# Designing a minibinder for a Chitinophagaceae response regulator

The target is a response regulator from Chitinophagaceae, possibly a single domain of it: MAKFTDVLLVEDDPITIMVCDRIIKMSSFAERVKSCENGKVGIEYLSGLAADCSAPTIIFLDINMPVMNGWDFLEEFDKIKSRFKSLPRIYLLSSTVDPEDYKKAKKFTLVQDFISKPLSKEALQNIN

The starting minibinder is: QEEEESEEEEERRRRRLRRYRKKLQEELDSFFEQFGPDDTDEIEEFLEELKEFFDGEKDPELRRVFKDVYDEMLRKLERLLRQ

Predicted structure:
């Protein structure tokens, strides 16, 4: 039985998407995983959901993406989040995290933590 | 001037390809570290999906990168199966 119902993965590299999707499925972490290839597609997907619906429970968001990076995604999501009945918990994916990234993340209250790429079984086990 | 821009652009492209190749290898190595001998069916299924994705690539330089990475993944699977 999966730990969560809906998870959104926002990541631009298709191979990274395949890896993360496999790890999420093997960990029984989510019943459904939606993958979006960049921040813009991610915001469009979320904006297309019905008003007063629940957002995906968990969002895994890559920081470094072309078109719309993770920080830009967070800014855009703040503009639309009031339409959702319940808000997601957002985890930032990054290969490295510097002190400035931690300071930036504090601006966004929905961001729970950083996770090193690629997503691991251990990292998923620590999300409760 | 056009020749100089073309050479600089191609060199920039080669650097991006080398960085991408390294990134892929690191991510897939890390992926394999999460599996043991009991996970062979999952790894084989993943490698089949990966091969289908790689075979769809039309850019010759990316196809070469994908072939090299895929061959390394097969070698890792062989080593895992011997454990």
């Amino acid at each position: 039985m999966a730990k969560f119902t809906d998870v959104l993965l926002v990541e631009d590299d298709p191979i990274t998407i395949m890896v993360c999707d496999r790890i999420i499925k093997m960990s029984s972490f989510a019943e459904r995983v939606k993958s979006c290839e960049n921040g813009k597609v991610g915001i469009e997907y979320l904006s297309g959901l019905a008003a007063d619906c629940s957002a995906p429970t968990i969002i895994f968001l890559d920081i470094n993406m072309p078109v719309m990076n993770g920080w830009d995604f967070l800014e855009e999501f703040d503009k639309i989040k009031s339409r959702f009945k319940s808000l997601p918990r957002i985890y930032l994916l990054s290969s490295t995290v510097d002190p400035e990234d931690y300071k930036k993340a504090k601006k966004f209250t929905l961001v729970q933590d950083f996770i090193s790429k690629p997503l691991s079984k251990e990292a998923l086990q620590n999300i409760n | 001037q056009e020749e100089e821009e073309s050479e600089e652009e191609e060199e920039r492209r080669r650097r991006r390809l080398r960085r991408y190749r390294k990134k892929l290898q690191e991510e897939l190595d890390s992926f394999f570290e999460q599996f043991g001998p009991d996970d062979t069916d999952e790894i084989e299924e993943f490698l089949e999906e990966l091969k289908e994705f790689f075979d769809g690539e039309k850019d010759p330089e990316l196809r070469r990168v994908f072939k090299d990475v895929y061959d390394e993944m097969l070698r890792k699977l062989e080593r895992l199966l011997r454990q």

All structures and binding changes here are computed predictions, and none has been confirmed by measurement.

## 1. Leu24, Phe31, Asp39 and Glu42

The first candidate changes the binder's Leu24 to Met, Phe31 to Gln, Asp39 to Glu and Glu42 to Asp. On the target, Leu24 touches Ile15, Phe31 covers Val19, Arg22 and Ile23, Asp39 grazes Met26 and Lys121, and Glu42 forms a salt bridge with Arg22. How does it compare with the starting design, our first baseline?

Predicted affinity is lower. Glu39 gains a salt bridge to target Lys121, but Gln31 keeps only Val19 and the shorter Asp42 hardly reaches Arg22. Those losses probably outweigh the gain.

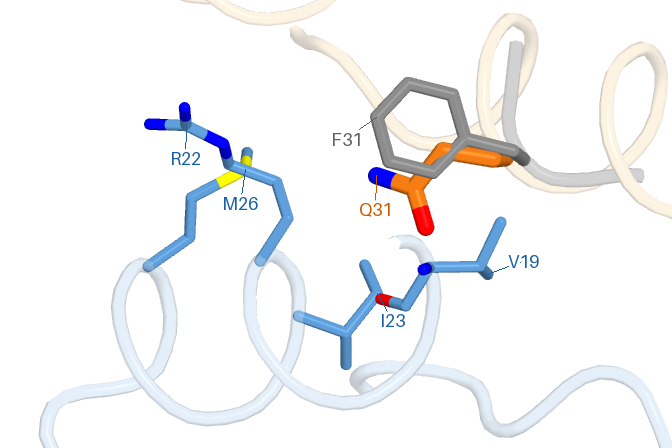
Phe31 to Gln beside target Val19, Arg22, Ile23 and Met26, with the old side chain gray, the new one orange and target residues blue. Each close-up shows one of several predicted models, with close polar atoms joined by dashes; the text follows the consensus of the predictions, so the two can differ.

## 2. Phe31, Glu49 and Leu50

What if Phe31 goes to Leu, Glu49 to Leu and Leu50 to Lys? Besides the ring at 31, this replaces Glu49's salt bridge to target Arg22 and Leu50's contact with Ile15 and Met18.

Computed binding goes down sharply, and no reliable complex emerges. Putting a charge against nonpolar side chains may contribute.

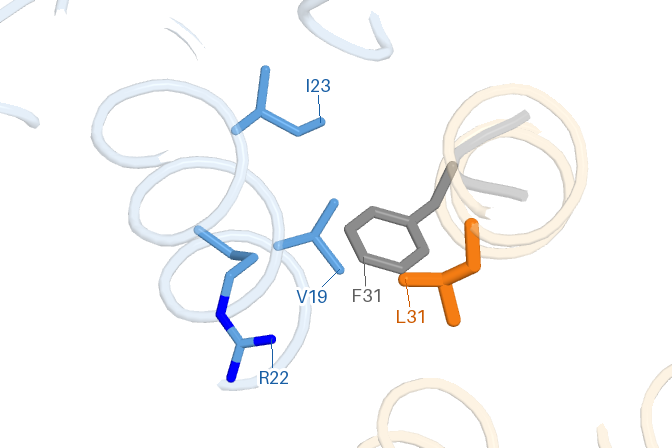
Phe31 to Leu, with target Val19, Arg22 and Ile23.

## 3. Glu27, Phe46 and Phe54

Glu27 hydrogen-bonds to target Thr16, Phe46 lies against Met18, Val19 and Arg22, and Phe54 touches Ile15. What follows from mutating Glu27 to Thr, Phe46 to Val and Phe54 to Ala?

Predicted binding is about unchanged, so the baseline stays. Thr27 meets target Pro118, while Val46 and Ala54 make little or no contact. These two rings appear dispensable.

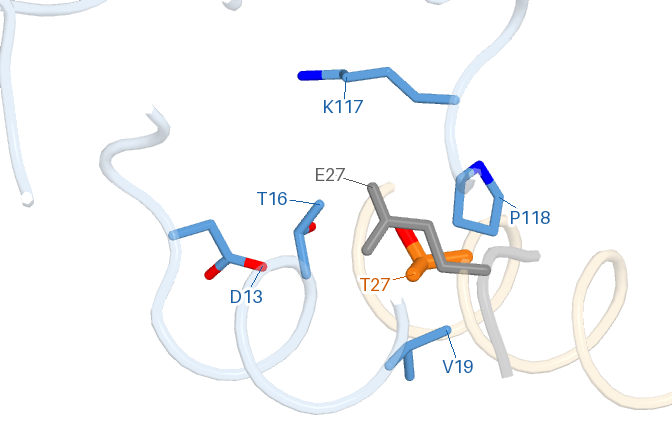
Glu27 to Thr among target Asp13, Thr16, Val19, Lys117 and Pro118.

## 4. Leu28, Glu45, Glu49 and Leu50

This candidate takes Leu28 to Pro, Glu45 to Phe, Glu49 to Asp and Leu50 to Glu. Leu28 brushes target Ile15 and Val19, both glutamates pair with Arg22, and Leu50 touches Ile15 and Met18. Which way does binding move?

The predicted loss is large, with no dependable binding mode. Proline may disrupt the first helix, and Glu50 would bring charge to a hydrophobic patch.

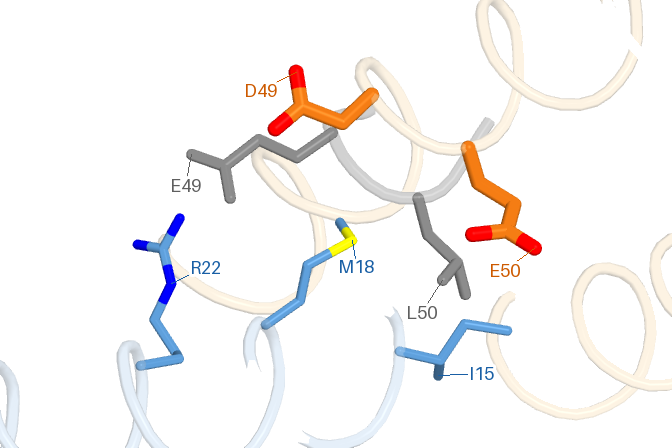
Leu50 to Glu and Glu49 to Asp, overlaid on the baseline pose, with target Ile15, Met18 and Arg22.

## 5. Tyr20, Leu28 and Phe35

Tyr20 hydrogen-bonds to target Asp13, Leu28 lies at the edge of Ile15 and Val19, and Phe35 rests on Met26. What happens with Tyr20 to Lys, Leu28 to Asn and Phe35 to Pro?

The candidate is far inferior by the score, and its placement is uncertain. All three mutations fall in the first helix, and could cost both contacts and helix stability.

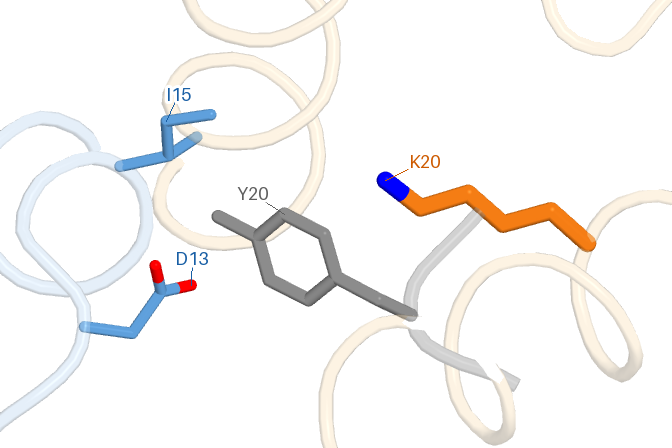
Tyr20 to Lys, superimposed on the baseline pose, near target Asp13 and Ile15.

## 6. Glu49, Leu50 and Phe53

Next come Glu49 to Asp, Leu50 to Gln and Phe53 to Asn. Glu49 pairs with target Arg22, while Leu50 and Phe53 cover Ile15 and Met18, with Phe53 also reaching Pro14. How do polar side chains fare here?

Predicted binding is much weaker, and the model cannot settle on a complex. Amides are probably poor partners for this greasy patch.

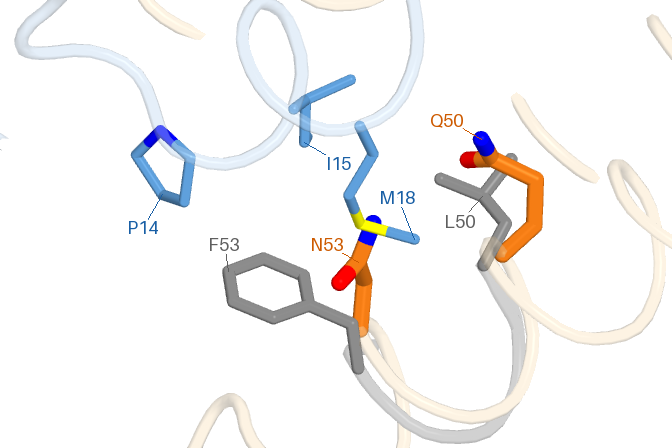
Phe53 to Asn and Leu50 to Gln, laid onto the baseline pose, with target Pro14, Ile15 and Met18.

## 7. Leu24, Glu27, Phe46 and Glu49

What about Leu24 to Glu, Glu27 to Leu, Phe46 to Tyr and Glu49 to Gln? The old residues contact target Ile15, Thr16, the Met18/Val19/Arg22 patch and Arg22, respectively.

Computed binding falls steeply, again without a trustworthy pose. An acid facing target Ile15 and the lost charge at 49 are plausible causes.

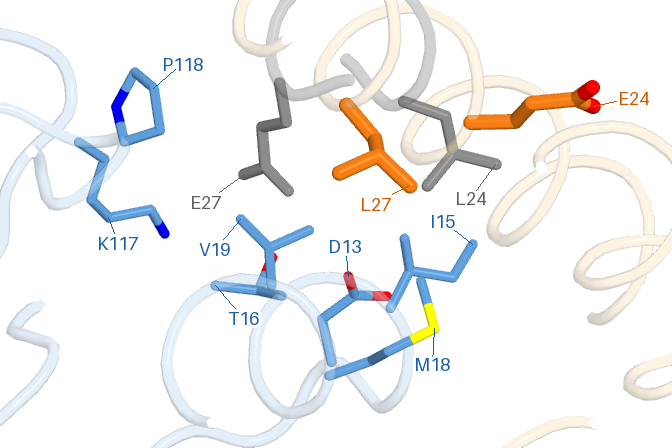
Glu27 to Leu and Leu24 to Glu, with target residues including Ile15, Thr16 and Val19.

## 8. Leu24, Glu27, Phe54 and Phe66

Leu24, Phe54 and Phe66 all touch target Ile15, and Glu27 bonds to Thr16. What comes of Leu24 to Ile, Glu27 to Thr, Phe54 to Ala and Phe66 to Arg?

Predicted affinity is higher, and this candidate becomes the baseline. Ile24 and Arg66 keep contact with target Ile15, Ala54 lets go, and Thr27 meets Val19 and Pro118. Arginine may suit the acidic surroundings of Asp13, though no single mutation can be credited.

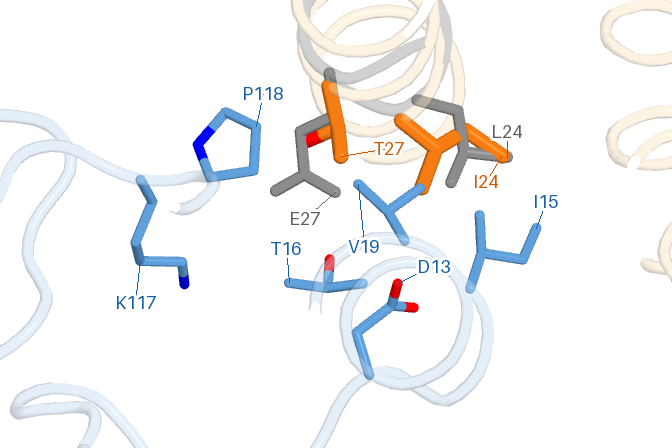
Glu27 to Thr and Leu24 to Ile, with target residues including Ile15, Val19 and Pro118.

## 9. Glu26, Glu48 and Glu49

Does anything shift with Glu26 to Arg, Glu48 to Asp and Glu49 to Asp? Only Glu49 has a steady target partner, Arg22.

The candidate is level with the baseline by the score and is not kept. Asp49 preserves the salt bridge and the other two stay clear of the target, so either acid seems to serve at 49.

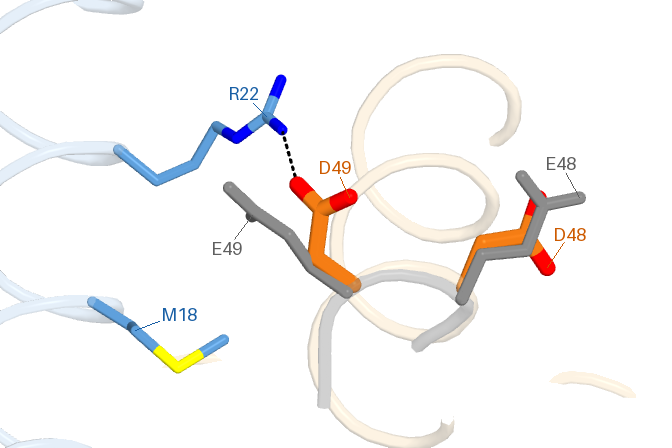
Glu49 to Asp and Glu48 to Asp, with target Met18 and Arg22.

## 10. Asp39, Phe46 and Phe53

Here the mutations are Asp39 to His, Phe46 to Val and Phe53 to Ile. Loop residue Asp39 skims target Met26 and Lys121, while the rings span Pro14, Ile15, Met18, Val19 and Arg22 between them. What is the net effect?

It is a predicted gain, and all three mutations carry forward. Ile53 keeps its predecessor's partners, and Val46 retains target Arg22. His39 and Phe31 now both press on Met26, and Arg66 forms a salt bridge with Asp13. These additions may explain the improvement.

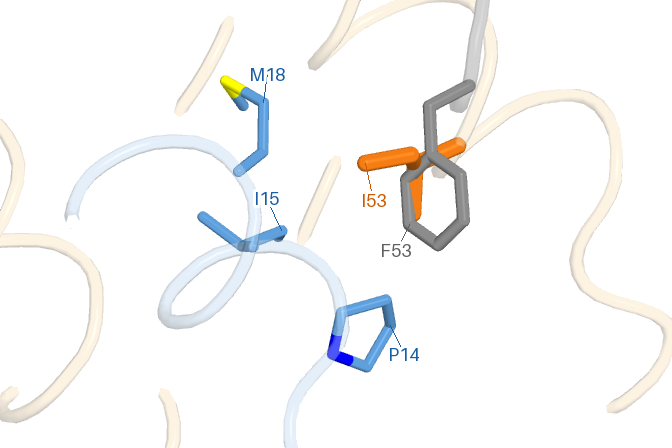
Phe53 to Ile against target Pro14, Ile15 and Met18.

## 11. Tyr20, Ile24 and Gln34

Tyr20 bonds to target Asp13, Ile24 touches Ile15, and Gln34 lies on Ser120 while hydrogen-bonding with Lys121. How do Tyr20 to Arg, Ile24 to Met and Gln34 to Tyr perform?

Predicted affinity is far lower. Arg20 pairs with target Asp12 and the binder's Lys23 finds new acidic partners, but Tyr34 loses the hydrogen bonds and Phe31 leaves Arg22 and Met26. The new salt bridges apparently cannot compensate.

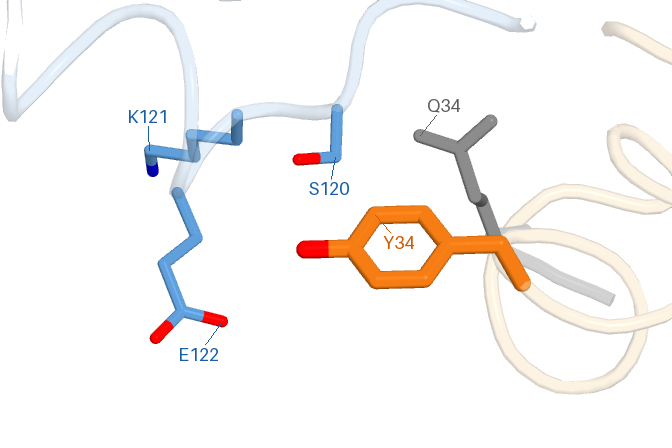
Gln34 to Tyr, with the old binder laid onto the new pose, beside target Ser120, Lys121 and Glu122.

## 12. Phe31, Gln34 and Glu42

Phe31 now covers target Val19, Arg22, Ile23 and Met26, Gln34 holds Lys121, and Glu42 pairs with Arg22. What do Phe31 to Val, Gln34 to Glu and Glu42 to Asp bring?

Computed binding goes down. Glu34 keeps the hydrogen bonds, but Val31 reaches only target Val19 and Asp42 loses contact. As in the first candidate, the side chains at 31 and 42 seem too small.

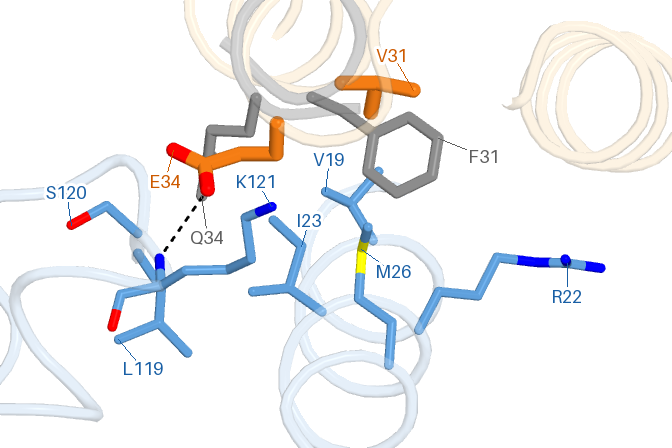
Gln34 to Glu and Phe31 to Val, with target residues including Val19, Met26 and Lys121.

## 13. Leu28, Phe31, His39 and Glu42

Consider Leu28 to Ile, Phe31 to Lys, His39 to Asp and Glu42 to Lys. Leu28 grazes target Ile15 and Val19, the other three touch Met26, and Phe31 and Glu42 also meet Arg22. Where does this leave the design?

Predicted binding is much weaker, with no credible pose. Both lysines would sit near target Arg22, so repulsion may compound the loss of the ring.

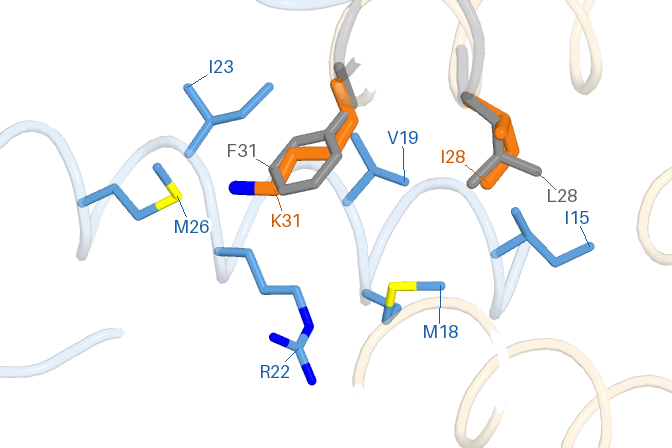
Phe31 to Lys and Leu28 to Ile, with target residues including Val19, Arg22 and Ile23.

## 14. Tyr20, Phe35, His39 and Glu45

What results from Tyr20 to Gln, Phe35 to Gly, His39 to Asn and Glu45 to Phe? Tyr20 bonds to target Asp13, Phe35 and His39 rest on Met26, and Glu45 pairs with Arg22.

The candidate is inferior by the score. Gln20 and Asn39 lose contact, Gly35 scarcely meets target Met26, and Phe45 touches Arg22 without a salt bridge. Uncovering Met26 probably contributes.

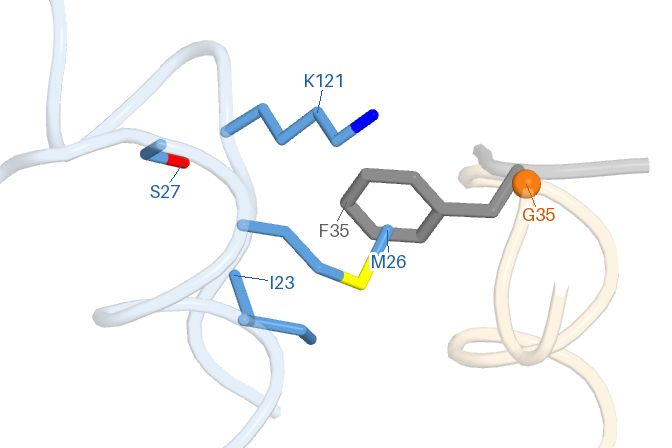
Phe35 to Gly near target Ile23, Met26, Ser27 and Lys121.

## 15. Lys23, Phe31 and Phe35

The binder's Lys23 touches target Asp13 and sits near the like-charged Lys117, while Phe31 and Phe35 share Met26. How does a candidate with Lys23 to His, Phe31 to Ile and Phe35 to Ala compare?

Predicted affinity is lower. His23 gains a hydrogen bond to target Thr16, but Ile31 keeps only Val19 and Ile23, and Ala35 barely reaches Met26. Lost hydrophobic coverage is again the likely cost.

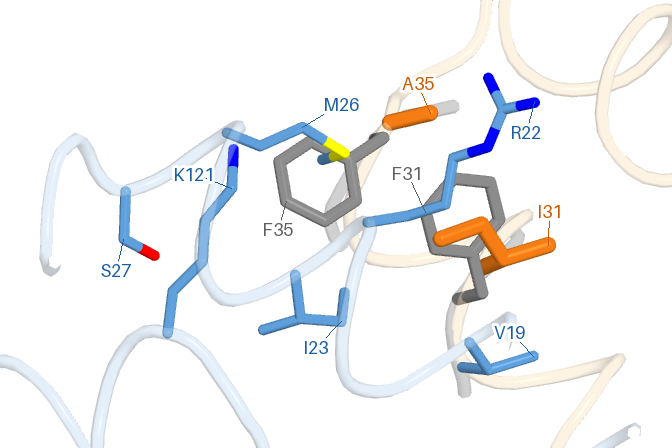
Phe31 to Ile and Phe35 to Ala, with target residues including Val19, Ile23 and Met26.

## 16. Ile24, Phe31, Phe35 and His39

Ile24 contacts target Ile15, and Phe31, Phe35 and His39 surround Met26. What happens on changing Ile24 to Val, Phe31 to Tyr, Phe35 to Tyr and His39 to Leu?

A large predicted loss follows. Val24 and Tyr31 keep their partners, Tyr35 loses target Lys121, Leu39 loosens from Met26, and Gln34 drops a hydrogen bond. These modest shifts do not explain the size of the loss, though burying hydroxyl groups could be costly.

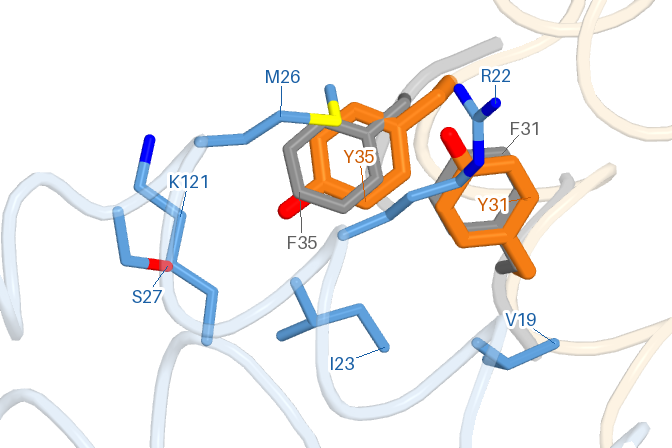
Phe31 to Tyr and Phe35 to Tyr, with target residues including Ile23, Met26 and Lys121.

## 17. Phe35, Glu49 and Asp71

Phe35 touches target Met26 and Lys121, Glu49 meets Met18 and Arg22, and Asp71 has no steady partner. What is the effect of Phe35 to Pro, Glu49 to Asp and Asp71 to Glu?

Predicted binding is weaker. Asp49 keeps its contacts and Glu71 makes none, which points toward Pro35. It gains a backbone hydrogen bond to target Lys121 but gives up Met26, while Gln34 loses its own backbone bond.

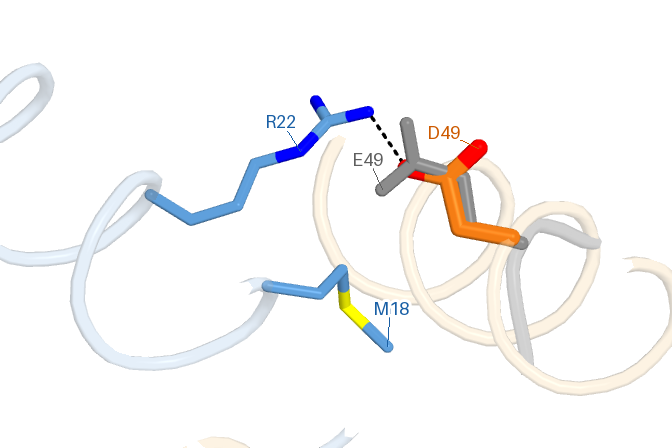
Glu49 to Asp beside target Met18 and Arg22.

## 18. Ser30, Gln34, Glu42 and Leu50

How do Ser30 to Asn, Gln34 to Gly, Glu42 to Arg and Leu50 to Ile fare? The old residues contact target Pro118, Lys121, Arg22 and Ile15, respectively.

Computed binding goes down. Asn30 stays on target Pro118 and Ile50 shifts to Met18, but Gly34 loses contact and Arg42 cannot pair with Arg22. The missing hydrogen bonds and salt bridge are the likely causes.

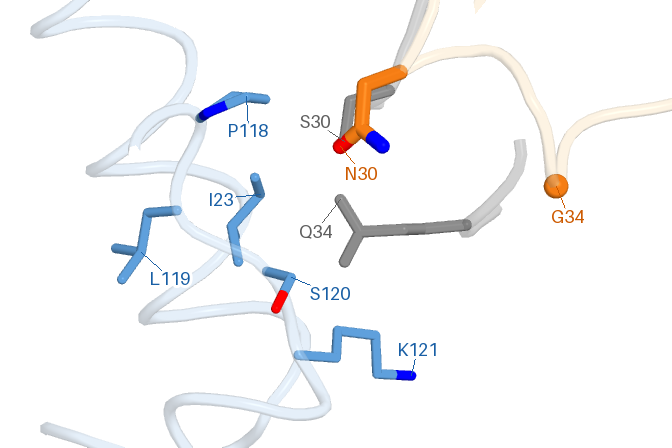
Gln34 to Gly and Ser30 to Asn, with target Ile23, Pro118, Leu119, Ser120 and Lys121.

## What this target wants

The best design is candidate 10, which includes the mutations of candidate 8 and has higher predicted affinity than the start: QEEEESEEEEERRRRRLRRYRKKIQETLDSFFEQFGPDHTDEIEEVLEELKEIADGEKDPELRRVRKDVYDEMLRKLERLLRQ

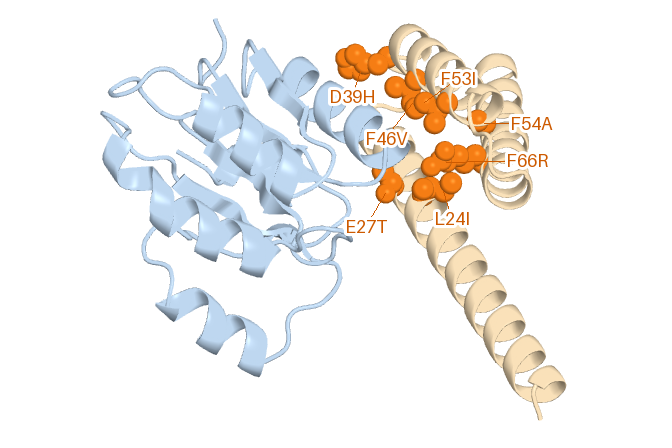
The final complex, with the target pale blue, the binder pale orange and side chains that differ from the start as orange spheres.

Because mutations came in groups, these preferences are inferences. The predictions favor nonpolar cover along the target helix running from Pro14 to Met26. The binder's Ile24, Leu50 and Ile53 enclose target Ile15, and Phe31, Phe35 and His39 cover the stretch from Val19 to Met26. Every candidate replacing Phe31 or Phe35 has weaker predicted binding, whereas the rings at 46, 53 and 54 can give way to smaller nonpolar residues.

Around that core, the predictions favor acids at 42, 45 and 49 facing target Arg22, with the reach of glutamate at 42. They also favor Tyr20 and Arg66 beside target Asp13, and Gln34 hydrogen-bonding with Lys121. They disfavor charged or polar residues at 24, 50 and 53, positive charges near target Arg22, and proline or glycine in the contact-making part of the first helix.